Target, the transcription repressor NadR from Bacillota: MPDNNKRRLEIQNILLTAQTPVTASALAQKFKVSRQTIVGDIALLRAAGEAIVPSPRGYKYFQDGQQVIKLVCRHFPDQAADEMMRIVNNGGIVKDVEVEHPLYGIIRGELNISTASDIRSFVKKMKQDDSHLLSELTNGIHTHTVMTTNQEQMTKIRQDLAAGGYLYQ

Starting minibinder, 79 residues: DEFIRNAREAMELIRRALRSGNISPFRLENLRSALEEMIREYIEIIEEGGEFDEDSQAFLNELRELKRRLERIMEEAAQ

In silico complex, binder last:
């Protein structure tokens, strides 16, 4: 009887080292199991925390080079600068902000904030335009699309935001 | 069936991750995607077998309920 733990470890190693996505069918053929068995193995790996994602050409690990992720945050209006600083100081770029408005649905504002100077300009512009911060409409809950160059930076960003009490579960 | 066994184990790991309370949006979406794949695959198994009995419906409902739970958490976080 095949060792299912051993098969899943081999699948993990194949995906970690592959230059291109690997299909469930290719894995099924290699291990002489059904495609359904491979889908189950991948689901178990993903549930355990592996950053394996599907694509039209098969499964792959989330690529290192560039990390793009949505982070759900919460802050009071006077904390916007500190929240963004924790992202920028760790090498992140705040691409946008999204909120779900009770009347208008999803509202997205493009930010492209990558420096402390960008943060100051954003805050000054908000006051000059007499605009409401999008997060004020949702009791401080909002989503940012954050871009970094690697996973280490993203991990530090998450840790820093959590330490400041800004991450929403 | 090995698929069902692995899917049930995956569901338990997902429930455990949700109880921890420290789960990223990327991981939430990845888990939702994994559940969606398991649902789609199980439907294909049922369609190939030609029978949809009480046990099959219950299992599919378990997967769907967990997926809805993840979706609610993601929606509440977006509010």
């Amino acid at each position: 009887m095949p060792d299912n733990n051993k098969r899943r470890l081999e699948i993990q190693n194949i995906l970690l080292t592959a230059q291109t996505p690997v299909t469930a069918s290719a894995l099924a053929q290699k291990f002489k199991v059904s495609r359904q068995t491979i889908v189950g193995d991948i689901a178990l790996l993903r549930a355990a925390g592996e950053a394996i994602v599907p694509s039209p050409r098969g499964y792959k690990y989330f690529q290192d080079g560039q990390q793009v992720i949505k982070l759900v945050c919460r802050h009071f209006p006077d904390q916007a600068a500190d929240e963004m600083m924790r992202i920028v100081n760790n090498g992140g770029i705040v691409k946008d902000v999204e909120v779900e408005h009770p009347l208008y649905g999803i509202i997205r504002g493009e930010l492209n904030i990558s420096t402390a100077s960008d943060i100051r300009s954003f805050v000054k512009k908000m006051k000059q335009d007499d605009s409401h911060l999008l997060s004020e409409l949702t009791n401080g809950i909002h989503t940012h699309t954050v871009m970094t160059t690697n996973q280490e930076q993203m991990t530090k960003i998450r840790q820093d935001l959590a330490a400041g009490g800004y991450l929403y579960q | 069936d090995e698929f069902i066994r692995n899917a049930r184990e995956a569901m338990e790991l997902i429930r455990r991750a949700l109880r921890s309370g420290n789960i990223s949006p990327f991981r939430l979406e990845n888990l939702r995607s994994a559940l969606e794949e398991m649902i789609r695959e199980y439907i294909e198994i049922i369609e190939e077998g030609g029978e949809f009995d009480e046990d099959s419906q219950a299992f599919l409902n378990e997967l769907r309920e967990l997926k809805r739970r993840l979706e609610r958490i993601m929606e509440e976080a977006a509010q």

The site centres on the target helix running through Arg35 to Ala48 and extends to neighbouring residues, including Arg7, Ala51, Tyr59 and Phe62. The binder meets it with helices 1 and 2. All structures and binding effects here are predictions from modelled interfaces, not measurements. Each mutant is built on and compared with the best design so far, called the reference.

The first mutant combines L13A and E37K. Binder Leu13 rests on target Ala47 and Ala48, while binder Glu37 forms a salt bridge with target Arg46 and a hydrogen bond with Tyr59. Against the reference, the pair likely loses on binding. The binder shifts, the alanine reaches only target Ala47, and the lysine lies against target Pro54 and Tyr59 without either polar bond. Both losses plausibly contribute.

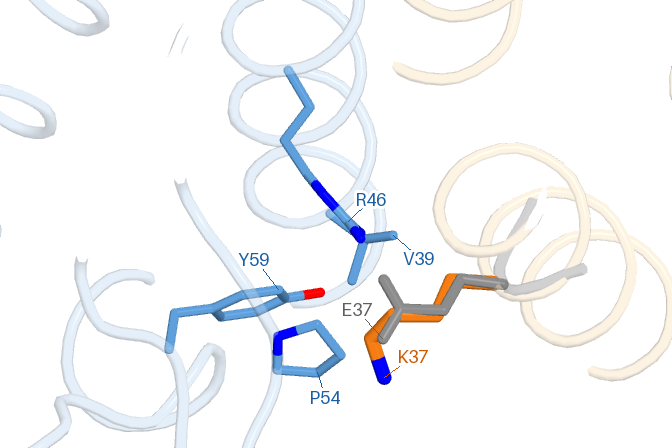
E37K beside target Arg46, Pro54 and Tyr59, with the old side chain gray, the new one orange and target residues blue. These views use one predicted model apiece and draw its polar contacts as dashes; only those that persist from model to model count as bonds in the text.

A34V alters a residue touching target Arg46, and A77K one outside the interface. Together they seem to do nothing to predicted binding. The valine adds target Ala43, but the pose moves and binder Phe3 leaves target Gly40, perhaps cancelling the gain.

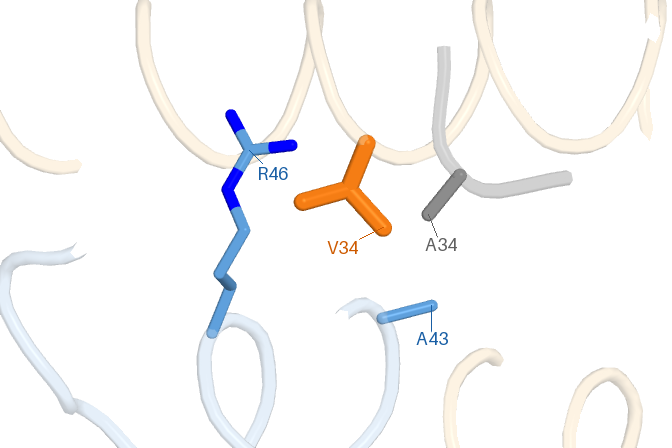
A34V beside target Ala43 and Arg46.

E2W and N6W replace a glutamate bonded to target Asn4 and Arg7 and an asparagine hydrogen-bonded to target Asp41. In the model, the changes seem to hurt binding. Binder Trp2 meets target Met1, and binder Trp6 spreads over target Asn4, Thr37, Gly40 and Leu44. The binder shifts, and the added bulk apparently fails to repay the lost polar bonds.

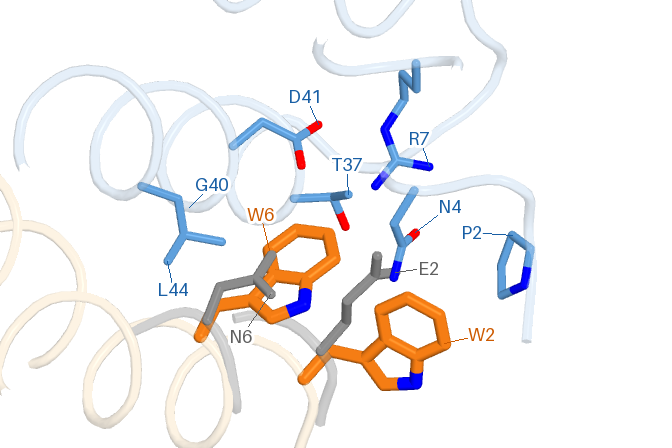
E2W and N6W among target Asn4, Arg7, Thr37 and Asp41.

E2D shortens the glutamate paired with target Arg7, while E48N replaces one grazing target Gln36. Predicted affinity is essentially unchanged. The aspartate only brushes target Thr37 and the asparagine has no lasting partner, suggesting that the Arg7 salt bridge is dispensable here.

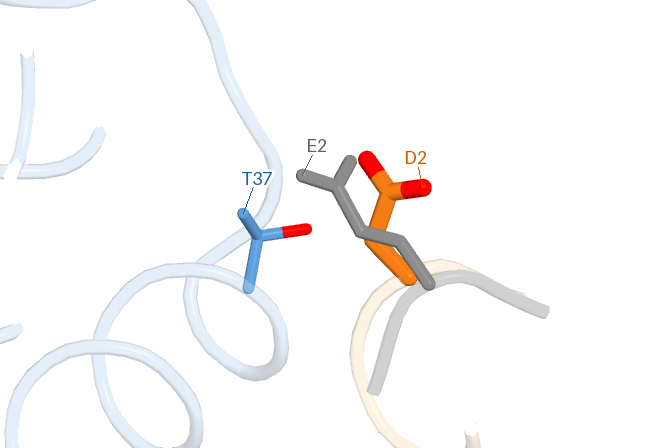
E2D near target Thr37, with the old binder overlaid on the new pose.

R16E in helix 1 and I23L in a loop change residues with no stable target contact. Relative to the reference, this mutant is predicted to improve binding, and both changes are carried forward. Neither new residue engages the target, so contacts do not explain the gain.

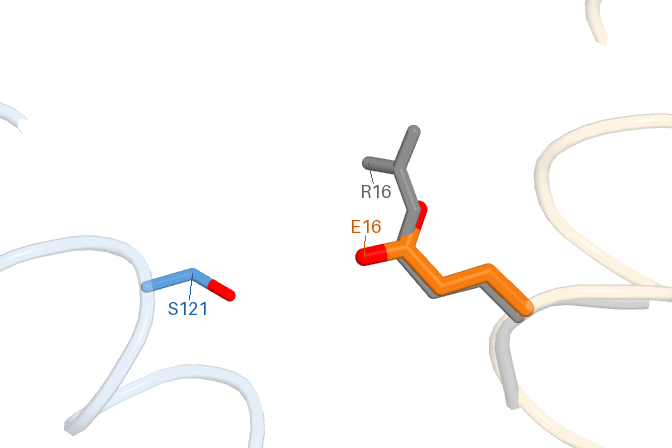
R16E and target Ser121, with the old binder overlaid on the new pose.

F3N, N6W and S33W replace, respectively, a ring lying on target Gln36 and Gly40 and hydrogen-bond partners of target Asp41 and Arg46. The mutant likely loses to the reference in modelled binding. Binder Asn3 bonds to target Ser34 and Thr37, binder Trp6 touches only target Asn4, and binder Trp33 finds a nonpolar patch around target Val53 and Pro54. Elsewhere, like charges approach each other and the bridge to target Arg7 breaks. No single change can be blamed.

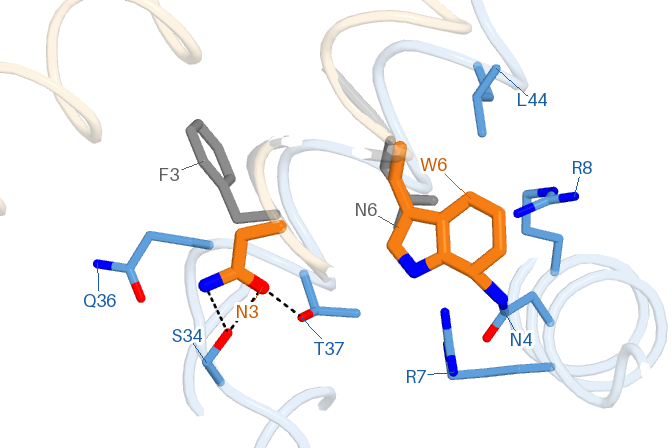
F3N and N6W near target Asn4, Ser34, Gln36 and Thr37, with the old binder overlaid on the new pose.

A34W and M38E alter residues seated against target Arg46 and Ala43, respectively. They seem to hurt predicted binding severely, and no reliable complex emerges. Tryptophan may be too large for this close approach, and glutamate may bury a charge against nonpolar surface.

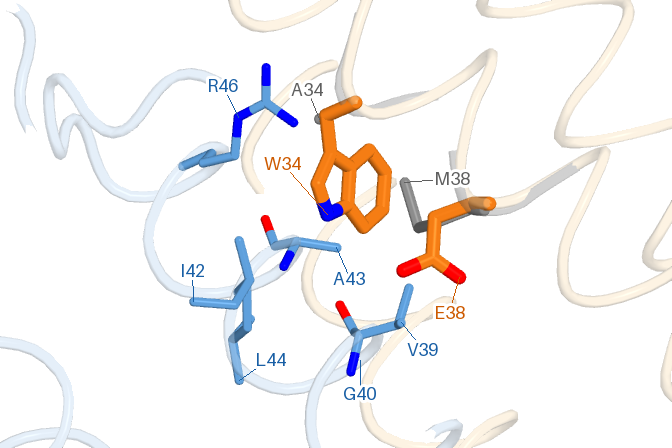
A34W and M38E near target Ala43 and Arg46, with the mutant overlaid on the earlier pose.

N6L, E9Q and L70V come together. Binder Asn6 contacts target Gly40 and Asp41, binder Glu9 leans on target Leu44, and binder Leu70 is outside the interface. The changes seem to help computed binding and enter the reference. Binder Leu6 covers target Thr37, Gly40 and Asp41, while binder Gln9 keeps target Leu44, which binder Leu13 now also reaches. Better nonpolar packing may outweigh the lost hydrogen bond, though the individual effects are unresolved.

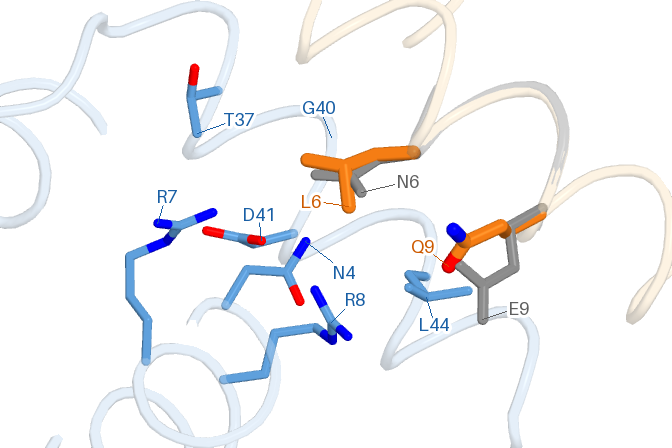
N6L and E9Q near target Thr37, Gly40, Asp41 and Leu44, with the old binder overlaid on the new pose.

L13G removes the side chain spanning target Leu44, Ala47 and Ala48, and E41R reverses a charge paired with target Arg35. Predicted affinity is sharply reduced. The glycine scarcely reaches target Ala47, and the arginine sits near target Arg35, which also loses its bridge to binder Glu44. Lost packing, a less stable helix and repulsion could all contribute.

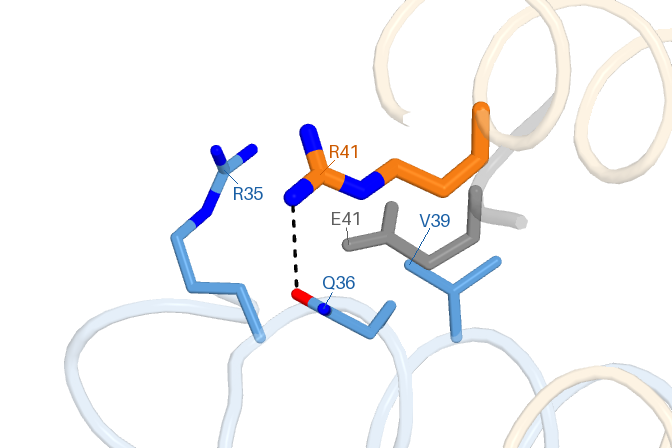
E41R beside target Arg35, Gln36 and Val39.

I4V changes a residue without a steady target partner, while E41A trims the glutamate that pairs with target Arg35 and touches Gln36 and Val39. The expected effect is improved binding, and both changes are kept. The alanine gives up the salt bridge but retains the packing. Binder Ala34 gains target Ala43, and binder Glu44 hydrogen-bonds to target Gln36. A smaller residue may let helix 2 settle better, although I4V could share the credit.

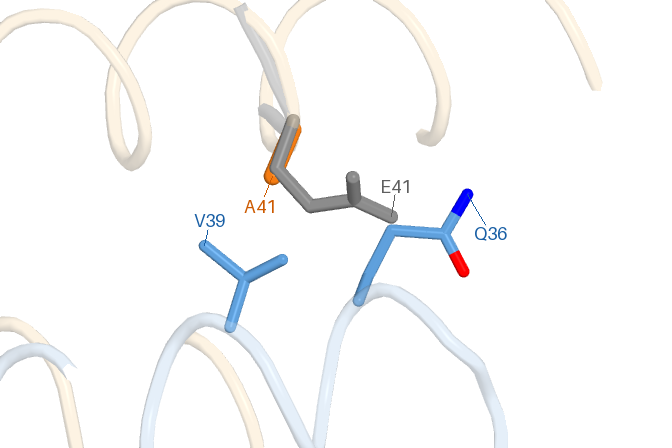
E41A beside target Gln36 and Val39, with the old binder overlaid on the new pose.

N22G and L23I alter loop residues that make no persistent target contact. The mutant likely ties with the reference on predicted binding. Both positions stay off the target, and binder Arg27 loses a hydrogen bond to the backbone of target Arg46 at little apparent cost.

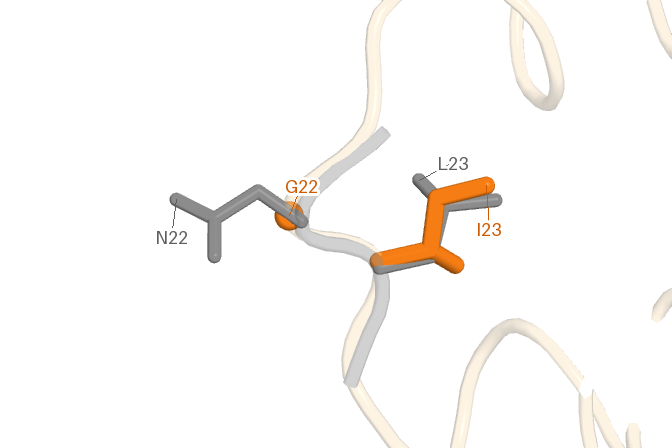
N22G and L23I with no target residue nearby, the old binder overlaid on the new pose.

E2D and E37K change the salt-bridge partners of target Arg7 and Arg46. The combination seems to hurt modelled binding badly, leaving no dependable pose. Because E2D was tolerated earlier, suspicion falls on placing lysine near target Arg46, though the two losses may compound.

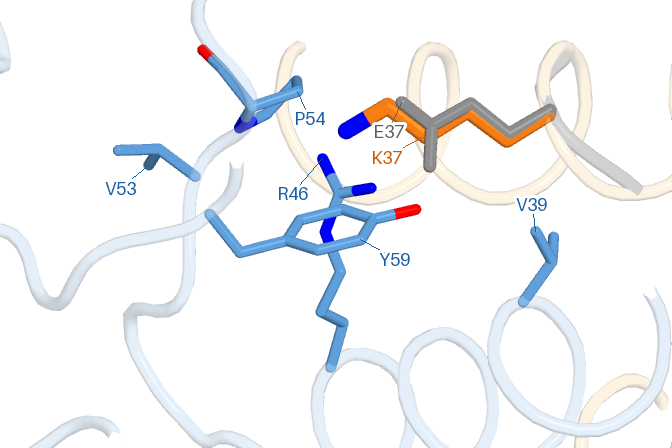
E37K near target Arg46, Pro54 and Tyr59, with the mutant overlaid on the earlier pose.

F3A removes the ring on target Gln36 and Gly40, and A41K lengthens the residue on target Gln36 and Val39. Computed affinity is greatly reduced. Binder Ala3 keeps only target Gln36, while the lysine approaches target Arg35, whose bridge to binder Glu44 breaks. This echoes E41R and suggests repulsion, probably aggravated by the missing ring.

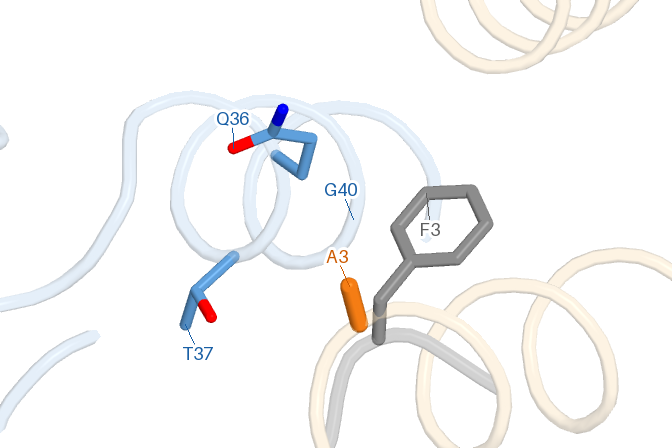
F3A beside target Gln36, Thr37 and Gly40.

F3K replaces the same ring, and L31W enlarges a residue skimming target Arg46 and Ala47. The predicted effect is reduced binding. The lysine trades target Gly40 for Thr37, the tryptophan gains no contact, and binder Arg27 loses its bonds to the target backbone. Every replacement of binder Phe3 accompanies a decline, which suggests the ring matters, though none is tested alone.

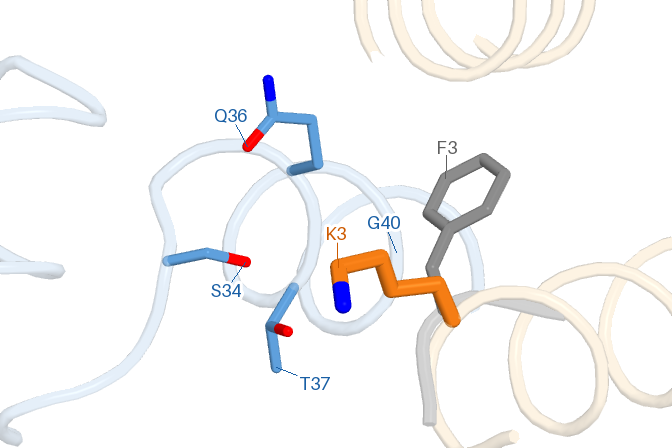
F3K beside target Gln36, Thr37 and Gly40.

Q57R and E62A alter helix 3 residues outside the interface. They seem to do nothing to expected binding, consistent with neither new side chain engaging the target.

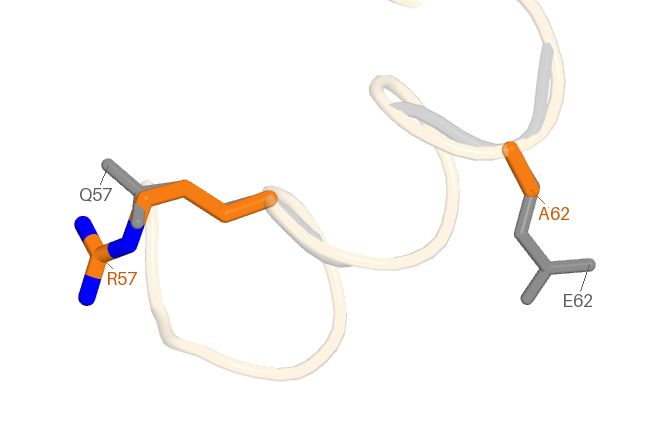
Q57R and E62A with no target residue nearby, the old binder overlaid on the new pose.

The best design carries I4V, N6L, E9Q, R16E, I23L, E41A and L70V. Its interface is modelled confidently, and it is predicted to bind far better than the start.

Final sequence: DEFVRLARQAMELIREALRSGNLSPFRLENLRSALEEMIRAYIEIIEEGGEFDEDSQAFLNELRELKRRVERIMEEAAQ

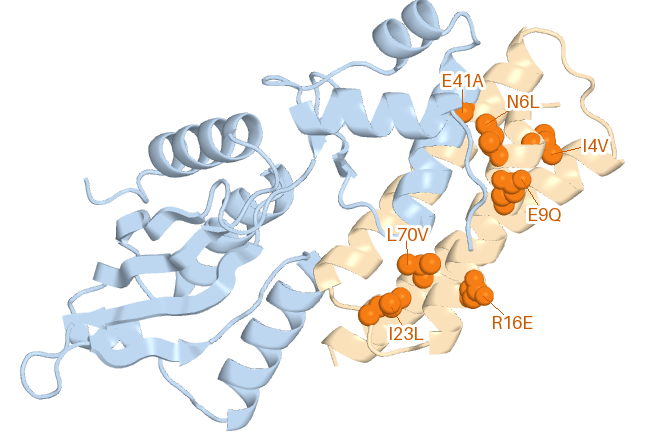
The final complex, with the target pale blue, the binder pale orange and changed side chains as orange spheres.

For this target, the predictions favor a largely nonpolar face on binder helix 1: phenylalanine at position 3 over target Gln36 and Gly40, leucine at 6 over Gly40 and Asp41, and leucine at 13 over Leu44, Ala47 and Ala48. On helix 2, they favor surrounding target Arg46 with binder Asn30, Ser33 and an acidic residue at 37. They also favor small side chains at 34 and 41, with binder Met38 on target Ala43 and binder Glu44 paired with target Arg35. Binder Phe26 packs near target Phe62 and binder Arg27 bonds to the target backbone, but neither is varied. The models disfavor positive charge at 37 or 41, loss of the hydrophobic side chains at 3 or 13, tryptophan at 6, and bulk at 34 combined with charge at 38. Each preference is inferred from mutants carrying several changes.